Q: A tryptophan sits among the helices of this site, on a DUF771 domain-containing protein from Lactobacillaceae. The target sequence is: MKQTIKFTTEVVIPPDKILIDSSEYEELLSDQLAGRWWNLKEVKQRTGHDANWLKDNILLVPKFRKQLDAENGGPVFYPGISGRDYQFEPVQFGKFLEVWFPVIFKELKSK

The starting nanobody, numbered sequentially rather than by antibody convention, is: EVQLVESGGGLVQAGGSLRLSCVASGINIANAGMAWYRQPPGNERDWVATIYLETTEYADSVKGRFTVSRDNAKNTLYLQMNSLEPEDTATYYCWDVSRKIWGQGTLVTVSS

Folding the sequences together gives this model.
Amino acid sequence: MKQTIKFTTEVVIPPDKILIDSSEYEELLSDQLAGRWWNLKEVKQRTGHDANWLKDNILLVPKFRKQLDAENGGPVFYPGISGRDYQFEPVQFGKFLEVWFPVIFKELKSK
Amino acid sequence: EVQLVESGGGLVQAGGSLRLSCVASGINIANAGMAWYRQPPGNERDWVATIYLETTEYADSVKGRFTVSRDNAKNTLYLQMNSLEPEDTATYYCWDVSRKIWGQGTLVTVSS
């Protein structure tokens, strides 16, 4: 007999991903000094959302940017005019997504 | 072991106010994504508010009336509820987003 626990937000992308299994998550946590950051392509592959979606719903939303911007100590390097790509620190950015995706998707559904 | 214990619920008349508390142990809430949910009688749990670091967000139904905050020294999450309406009647739960841990809940009843 299967037991189920219903999660009331419709926003959590399948309970076993945004591309962080428990073992991969534990590896990222233990690798504090790796400095390996994701680019937008890797974020798209892990989250299923393209750059425009990420910008519209997360990266360029002022309240999120304040927390995310590396200039404020956050996990996202915003490239500005330099022609460089976005860079994402995977542990902190992954935790941000875990916390805020349920909220973001609930707001999108209610539109 | 991680525990979340809510308190401060009770019976209040419409237009009144309550402050709920959620005392956490076994985690440091300063670095945790924390949320409040509520479950109206006979219904599923509904999201109320989330706080992570310096950012807060609220369900539209409570925006402007409810405020989530925390006291890091007491490791306690708060929900200040103002201008309460009968539709706010529910069991309110504290939630640690990353660990997926619920508190036991505290019942709020708003009478007409």

How do they meet?

A: Every structure and outcome here is a computed prediction, not a measurement. That tryptophan, target Trp100, touches Thr50, Tyr52, Thr55 and Glu57 of the binder's CDR2. CDR3 lies against target Glu98 and Val99, and framework Trp47 against target Val103 and Lys106. This design is the first baseline.

Q: What happens with binder threonine 50 to tyrosine and serine 98 to arginine?

A: The pair is predicted to weaken binding. Thr50 packs against target Trp100 and Ser98 hydrogen-bonds to target Glu98, but the variant has no reliable pose. Either larger side chain might crowd the interface.

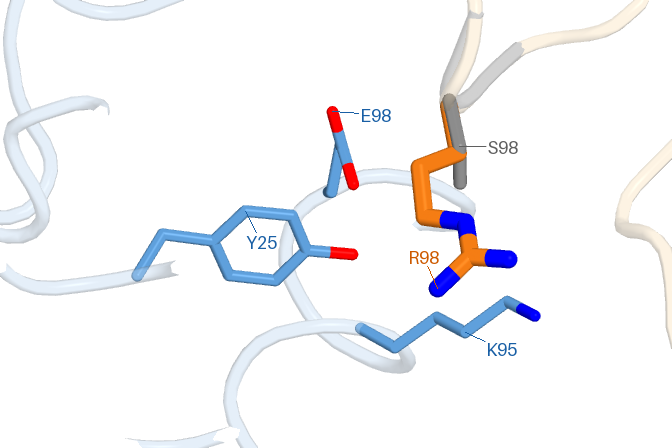
Serine 98 to arginine, overlaid on the earlier pose near target Lys95 and Glu98, with the old side chain gray, the new one orange and target residues blue. The close-ups each come from a single predicted structure, whose polar contacts are dashed; the text counts only contacts that most of the models share.

Q: And tyrosine 52 to glutamine?

A: This is superior by the score and becomes the baseline. Tyrosine lies against target Lys95, Val99 and Trp100. Glutamine keeps the last two and hydrogen-bonds to target Gln67 and Trp100, which probably outweighs the loss of binder Asn31's backbone hydrogen bond to Lys95. Binder Thr50 also gains contact with target Val103, and Thr55 with target Lys63.

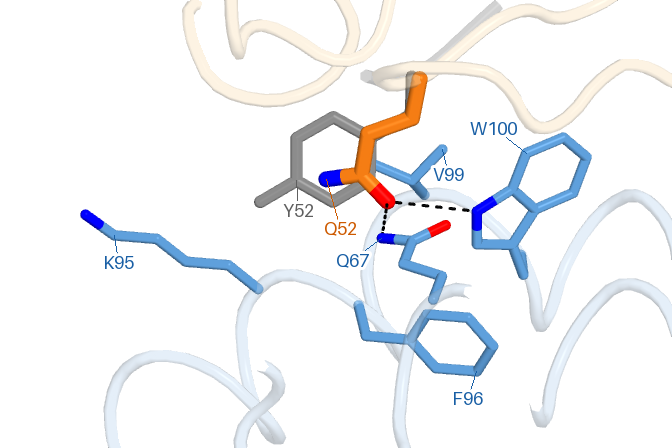
Tyrosine 52 to glutamine beside target Gln67, Val99 and Trp100.

Q: Next, threonine 50 to valine with threonine 55 to phenylalanine?

A: The variant is predicted to bind far more weakly. Both threonines touch target Trp100, and Thr55 hydrogen-bonds to target Gln67. Both hydroxyls disappear and a bulky ring arrives, but with no dependable pose, the cause stays open.

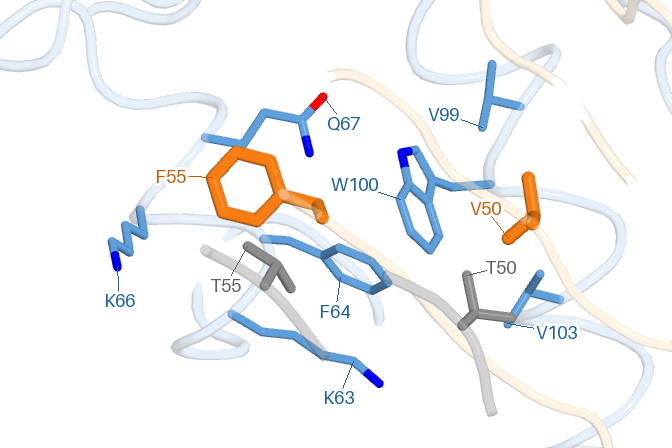
Threonine 50 to valine and threonine 55 to phenylalanine among target Phe64, Gln67 and Trp100.

Q: What about threonine 50 to proline plus serine 98 to isoleucine?

A: It is far inferior by the score. No convincing pose replaces the one with Thr50 against target Trp100 and Val103 and Ser98 bonded to target Glu98. Proline may distort the strand leading into CDR2, though this step cannot separate the mutations.

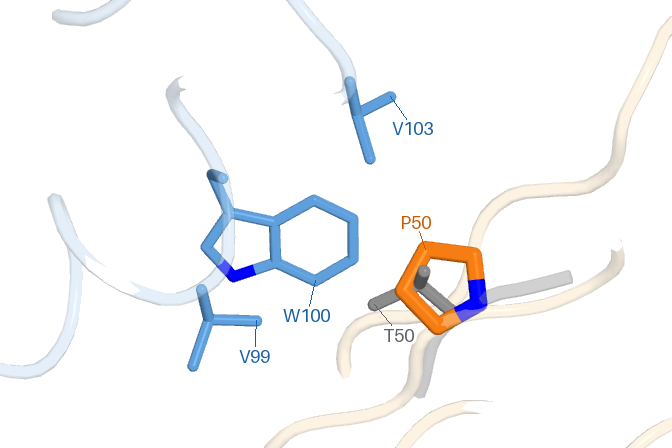
Threonine 50 to proline near target Val99, Trp100 and Val103.

Q: How does glutamine 52 to leucine fare?

A: It is predicted to weaken binding greatly. Leucine still touches target Val99 and Trp100 but cannot hydrogen-bond to Gln67 or Trp100, and binder Thr55 loses target Lys63. Since the two side chains are similar in size, glutamine's amide seems to be what matters.

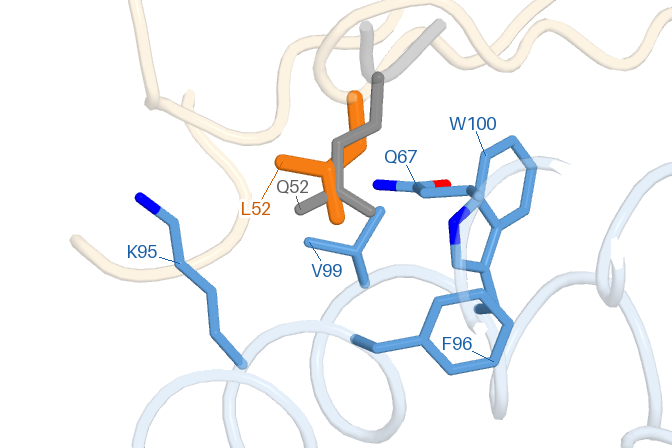
Glutamine 52 to leucine beside target Gln67, Val99 and Trp100.

Q: And tyrosine 58 to alanine with serine 98 to isoleucine?

A: This design is predicted to bind more tightly, so both mutations enter the baseline. Tyr58 only grazes target Glu107, and alanine makes no lasting contact. Isoleucine trades serine's hydrogen bond for packing against target Lys95, Glu98 and Val99, while binder Lys100 gains a salt bridge to Glu98. That packing is a plausible cause, although neither mutation is tested alone.

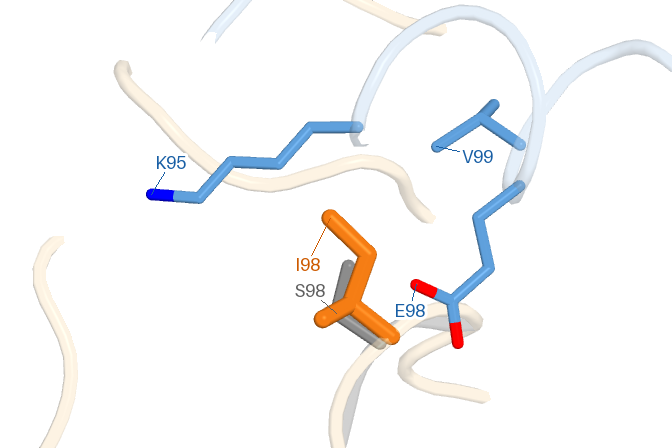
Serine 98 to isoleucine beside target Lys95, Glu98 and Val99.

Q: What does threonine 50 to asparagine do?

A: Binding is predicted to weaken sharply. Threonine's fit against target Trp100 and Val103 gives way to no trustworthy pose. Asparagine is more polar and lacks threonine's branched shape, which may suit this nonpolar patch poorly.

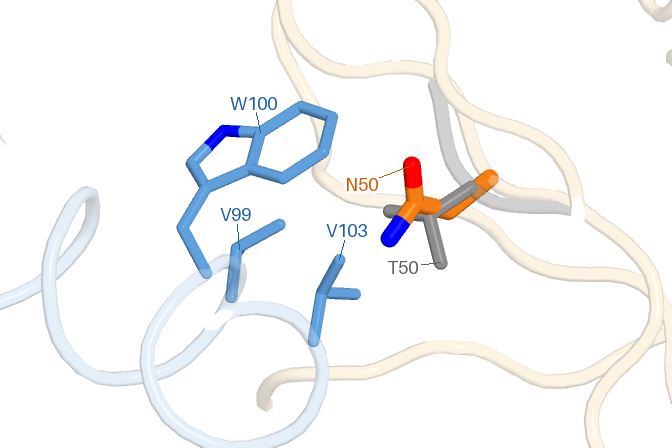
Threonine 50 to asparagine, overlaid on the earlier pose near target Trp100 and Val103.

Q: Suppose we take glycine 33 to tryptophan and valine 97 to histidine?

A: By the score, that is far inferior. Gly33 in CDR1 just brushes target Val99, and Val97 in CDR3 packs against it. The variant finds no reliable pose, perhaps because there is too little room for the rings.

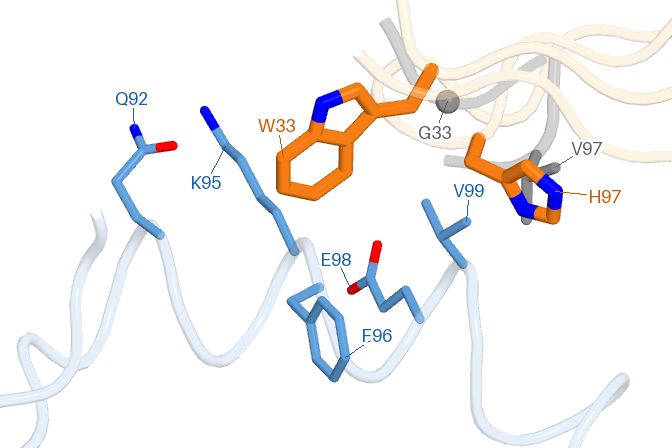
Glycine 33 to tryptophan and valine 97 to histidine near target Lys95, Glu98 and Val99.

Q: What of glutamine 52 to tyrosine with isoleucine 98 to aspartate?

A: Much weaker binding is predicted. Tyrosine touches target Lys95, Phe96, Val99 and Trp100 but gives up glutamine's hydrogen bonds. Aspartate swaps isoleucine's packing for a salt bridge to target Lys95, bringing a negative charge near target Glu98. Gains elsewhere, including binder Asn31's restored hydrogen bond, apparently fail to compensate.

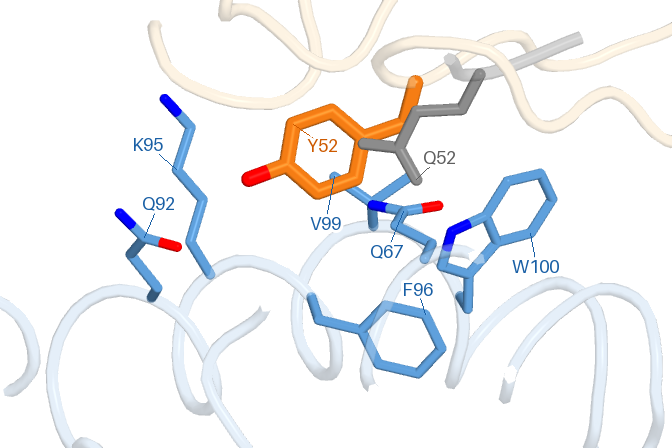
Glutamine 52 to tyrosine among target Lys95, Phe96, Val99 and Trp100.

Q: And threonine 50 to isoleucine with leucine 53 to alanine?

A: The result is far inferior by the score. Isoleucine adds target Val99 to threonine's contacts, alanine touches target Gln67 as leucine does, and binder Thr55 gains a hydrogen bond to the backbone of target Lys63. These contacts do not explain the drop.

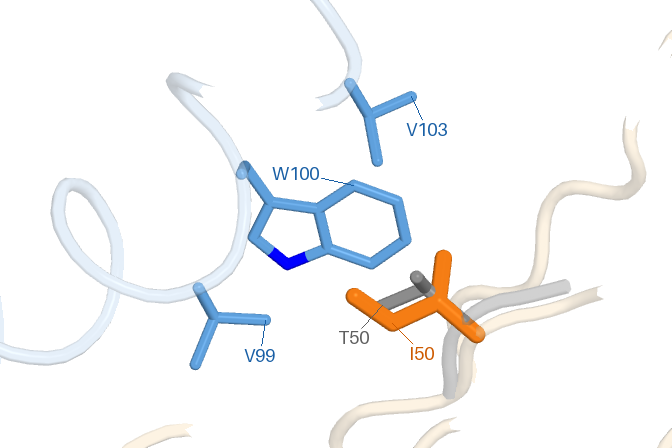
Threonine 50 to isoleucine beside target Val99, Trp100 and Val103.

Q: What about glutamine 52 to tyrosine alone?

A: It is predicted to bind more weakly. The ring again reaches target Lys95 and Phe96 but forfeits the hydrogen bonds to Gln67 and Trp100. The loss is milder than with Asp98 alongside, suggesting that aspartate carries its own cost.

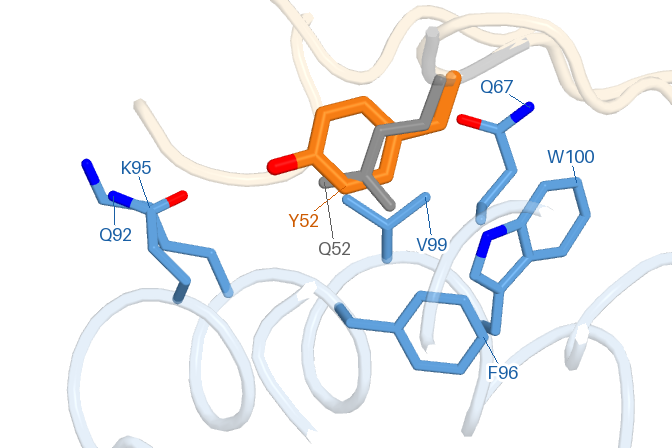
Glutamine 52 to tyrosine near target Gln67, Phe96 and Trp100.

Q: How about leucine 53 to histidine with glutamate 57 to alanine?

A: Together they are predicted to strengthen binding, and both join the baseline. Histidine keeps leucine's contact with target Gln67. Glutamate touches target Trp100 and Val103 and forms a salt bridge with Lys63, but sits near the negative Glu107. Alanine retains only the Trp100 contact. Relief of that repulsion may outweigh the lost bridge, though histidine could also contribute.

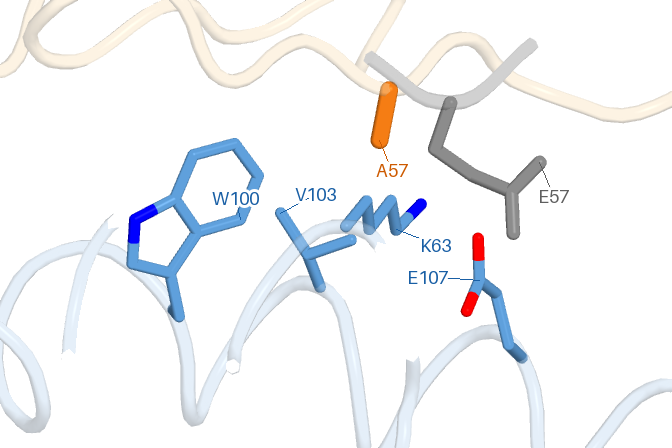
Glutamate 57 to alanine among target Lys63, Trp100, Val103 and Glu107.

Q: And threonine 55 to glycine?

A: The predicted binding is far weaker. Threonine packs against target Lys63, Phe64 and Trp100 and hydrogen-bonds to Gln67. Glycine has no side chain for either job and may loosen the loop, and no credible pose emerges.

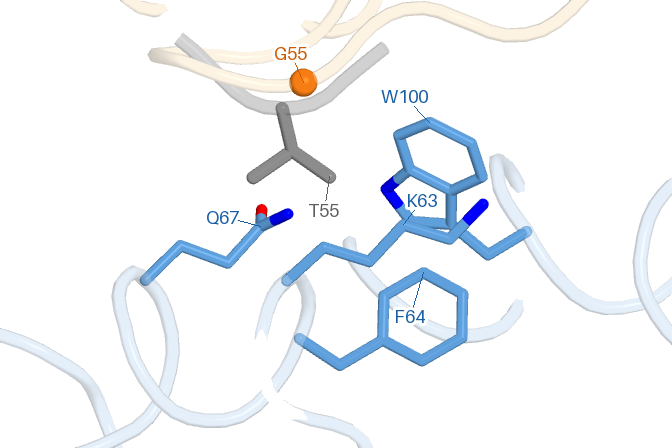
Threonine 55 to glycine near target Lys63, Phe64, Gln67 and Trp100.

Q: What follows from threonine 56 to valine?

A: It is about level by the score, so the baseline keeps threonine. Both residues merely skim target Lys63 and Trp100, so exchanging a hydroxyl for a methyl probably matters little here.

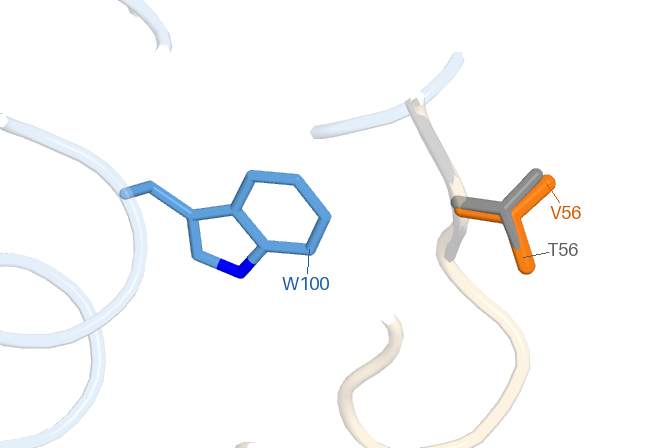
Threonine 56 to valine near target Trp100.

Q: And glycine 33 to tyrosine with isoleucine 98 to arginine?

A: These are predicted to weaken binding severely, leaving no dependable pose. A ring could crowd target Val99, which glycine only brushes. Arginine replaces isoleucine's compact packing with a long side chain, charged like nearby target Lys95. Either might be responsible.

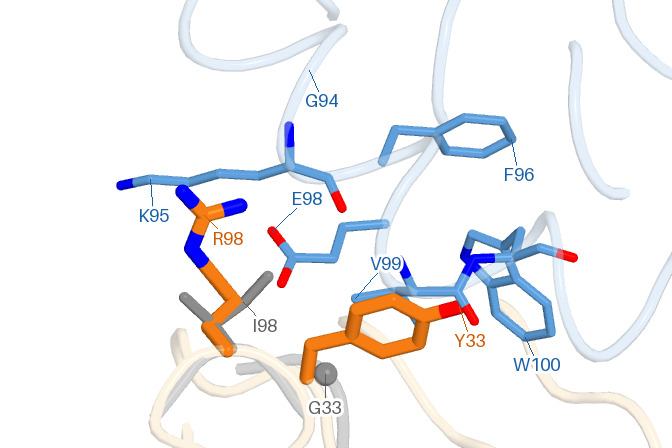
Glycine 33 to tyrosine and isoleucine 98 to arginine, overlaid on the earlier pose near target Lys95, Glu98 and Val99.

Q: What about threonine 50 to arginine with threonine 56 to serine?

A: That variant is far inferior by the score and has no reliable pose. Since Thr56 hardly meets the target and tolerates valine, suspicion falls on arginine, which brings bulk and charge to threonine's place against target Trp100 and Val103.

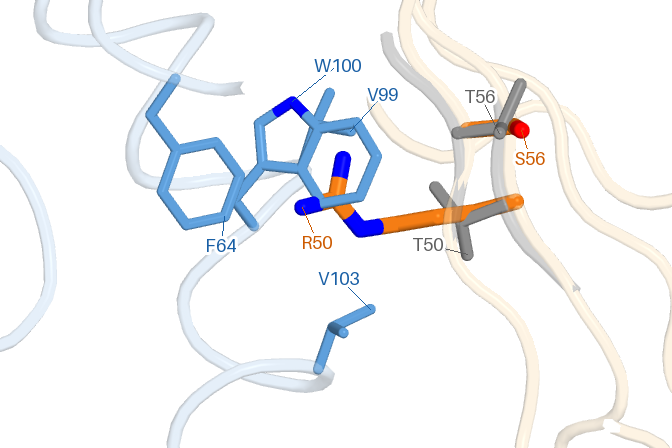
Threonine 50 to arginine and threonine 56 to serine, overlaid on the earlier pose near target Phe64, Trp100 and Val103.

Q: And threonine 50 to lysine with glutamine 52 to phenylalanine?

A: The design is predicted to bind much more weakly, and its placement is uncertain. Lysine would put a charge against the same nonpolar patch, while phenylalanine cannot make glutamine's hydrogen bonds to target Gln67 and Trp100. Both may contribute.

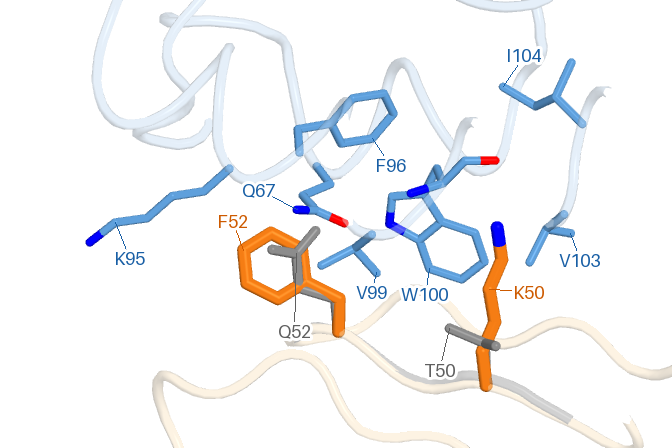
Threonine 50 to lysine and glutamine 52 to phenylalanine near target Gln67, Trp100 and Val103.

Q: How does threonine 55 to glutamine compare?

A: It is inferior by the score. Glutamine still touches target Lys63 and Trp100 but loses the Phe64 contact and the hydrogen bond to Gln67. Binder Ala57 also leaves Trp100, though Gln52 and Val97 pick up contacts. Threonine's short branch seems to position its polar group better.

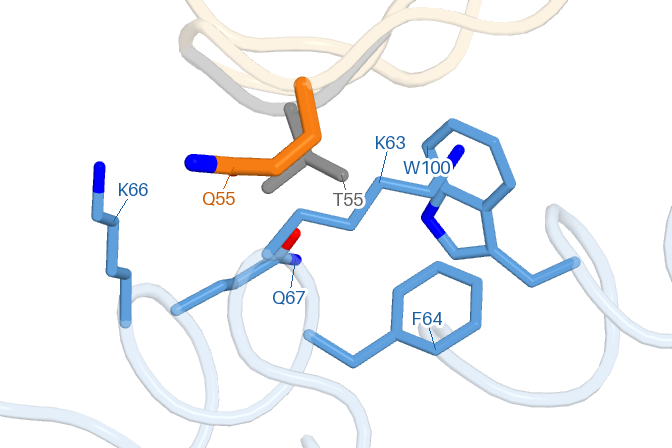
Threonine 55 to glutamine beside target Lys63, Phe64, Gln67 and Trp100.

Q: Which design is best overall?

A: The one combining tyrosine 52 to glutamine, leucine 53 to histidine, glutamate 57 to alanine, tyrosine 58 to alanine and serine 98 to isoleucine. It is far superior to the start by the score, with moderate confidence in its predicted interface. Its sequence is: EVQLVESGGGLVQAGGSLRLSCVASGINIANAGMAWYRQPPGNERDWVATIQHETTAAADSVKGRFTVSRDNAKNTLYLQMNSLEPEDTATYYCWDVIRKIWGQGTLVTVSS

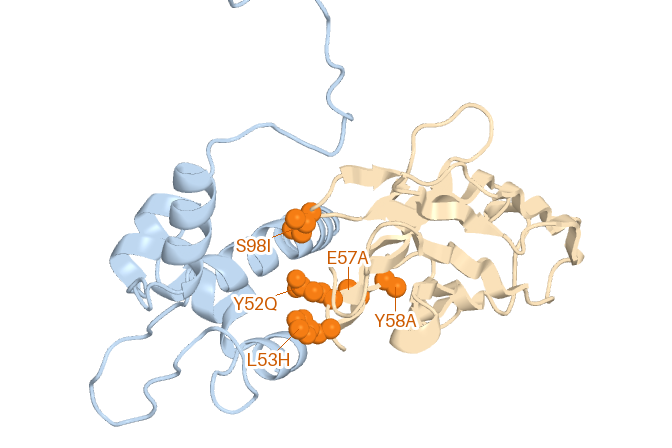
The final complex, with the target pale blue, the binder pale orange and side chains that differ from the start as orange spheres.

Q: So what does this target want from a binder?

A: The predictions favor compact, uncharged side chains around target Trp100. At binder position 52, glutamine's hydrogen bonds to target Gln67 and Trp100 appear worth more than nonpolar contact. Threonine suits position 55, where it packs and hydrogen-bonds, and position 50, where every replacement comes with a loss, though only asparagine is tested alone.

Binder Val97 and Ile98 cover target Val99, binder Lys100 pairs with target Glu98, and framework Trp47 rests on target Val103 and Lys106. Ile98, His53, Ala57 and Ala58 are favored only as parts of paired mutations. The predictions argue against leucine or rings at binder position 52 and, less firmly, against bulk at 33, charge at 50 or 98, and an acidic side chain near target Glu107.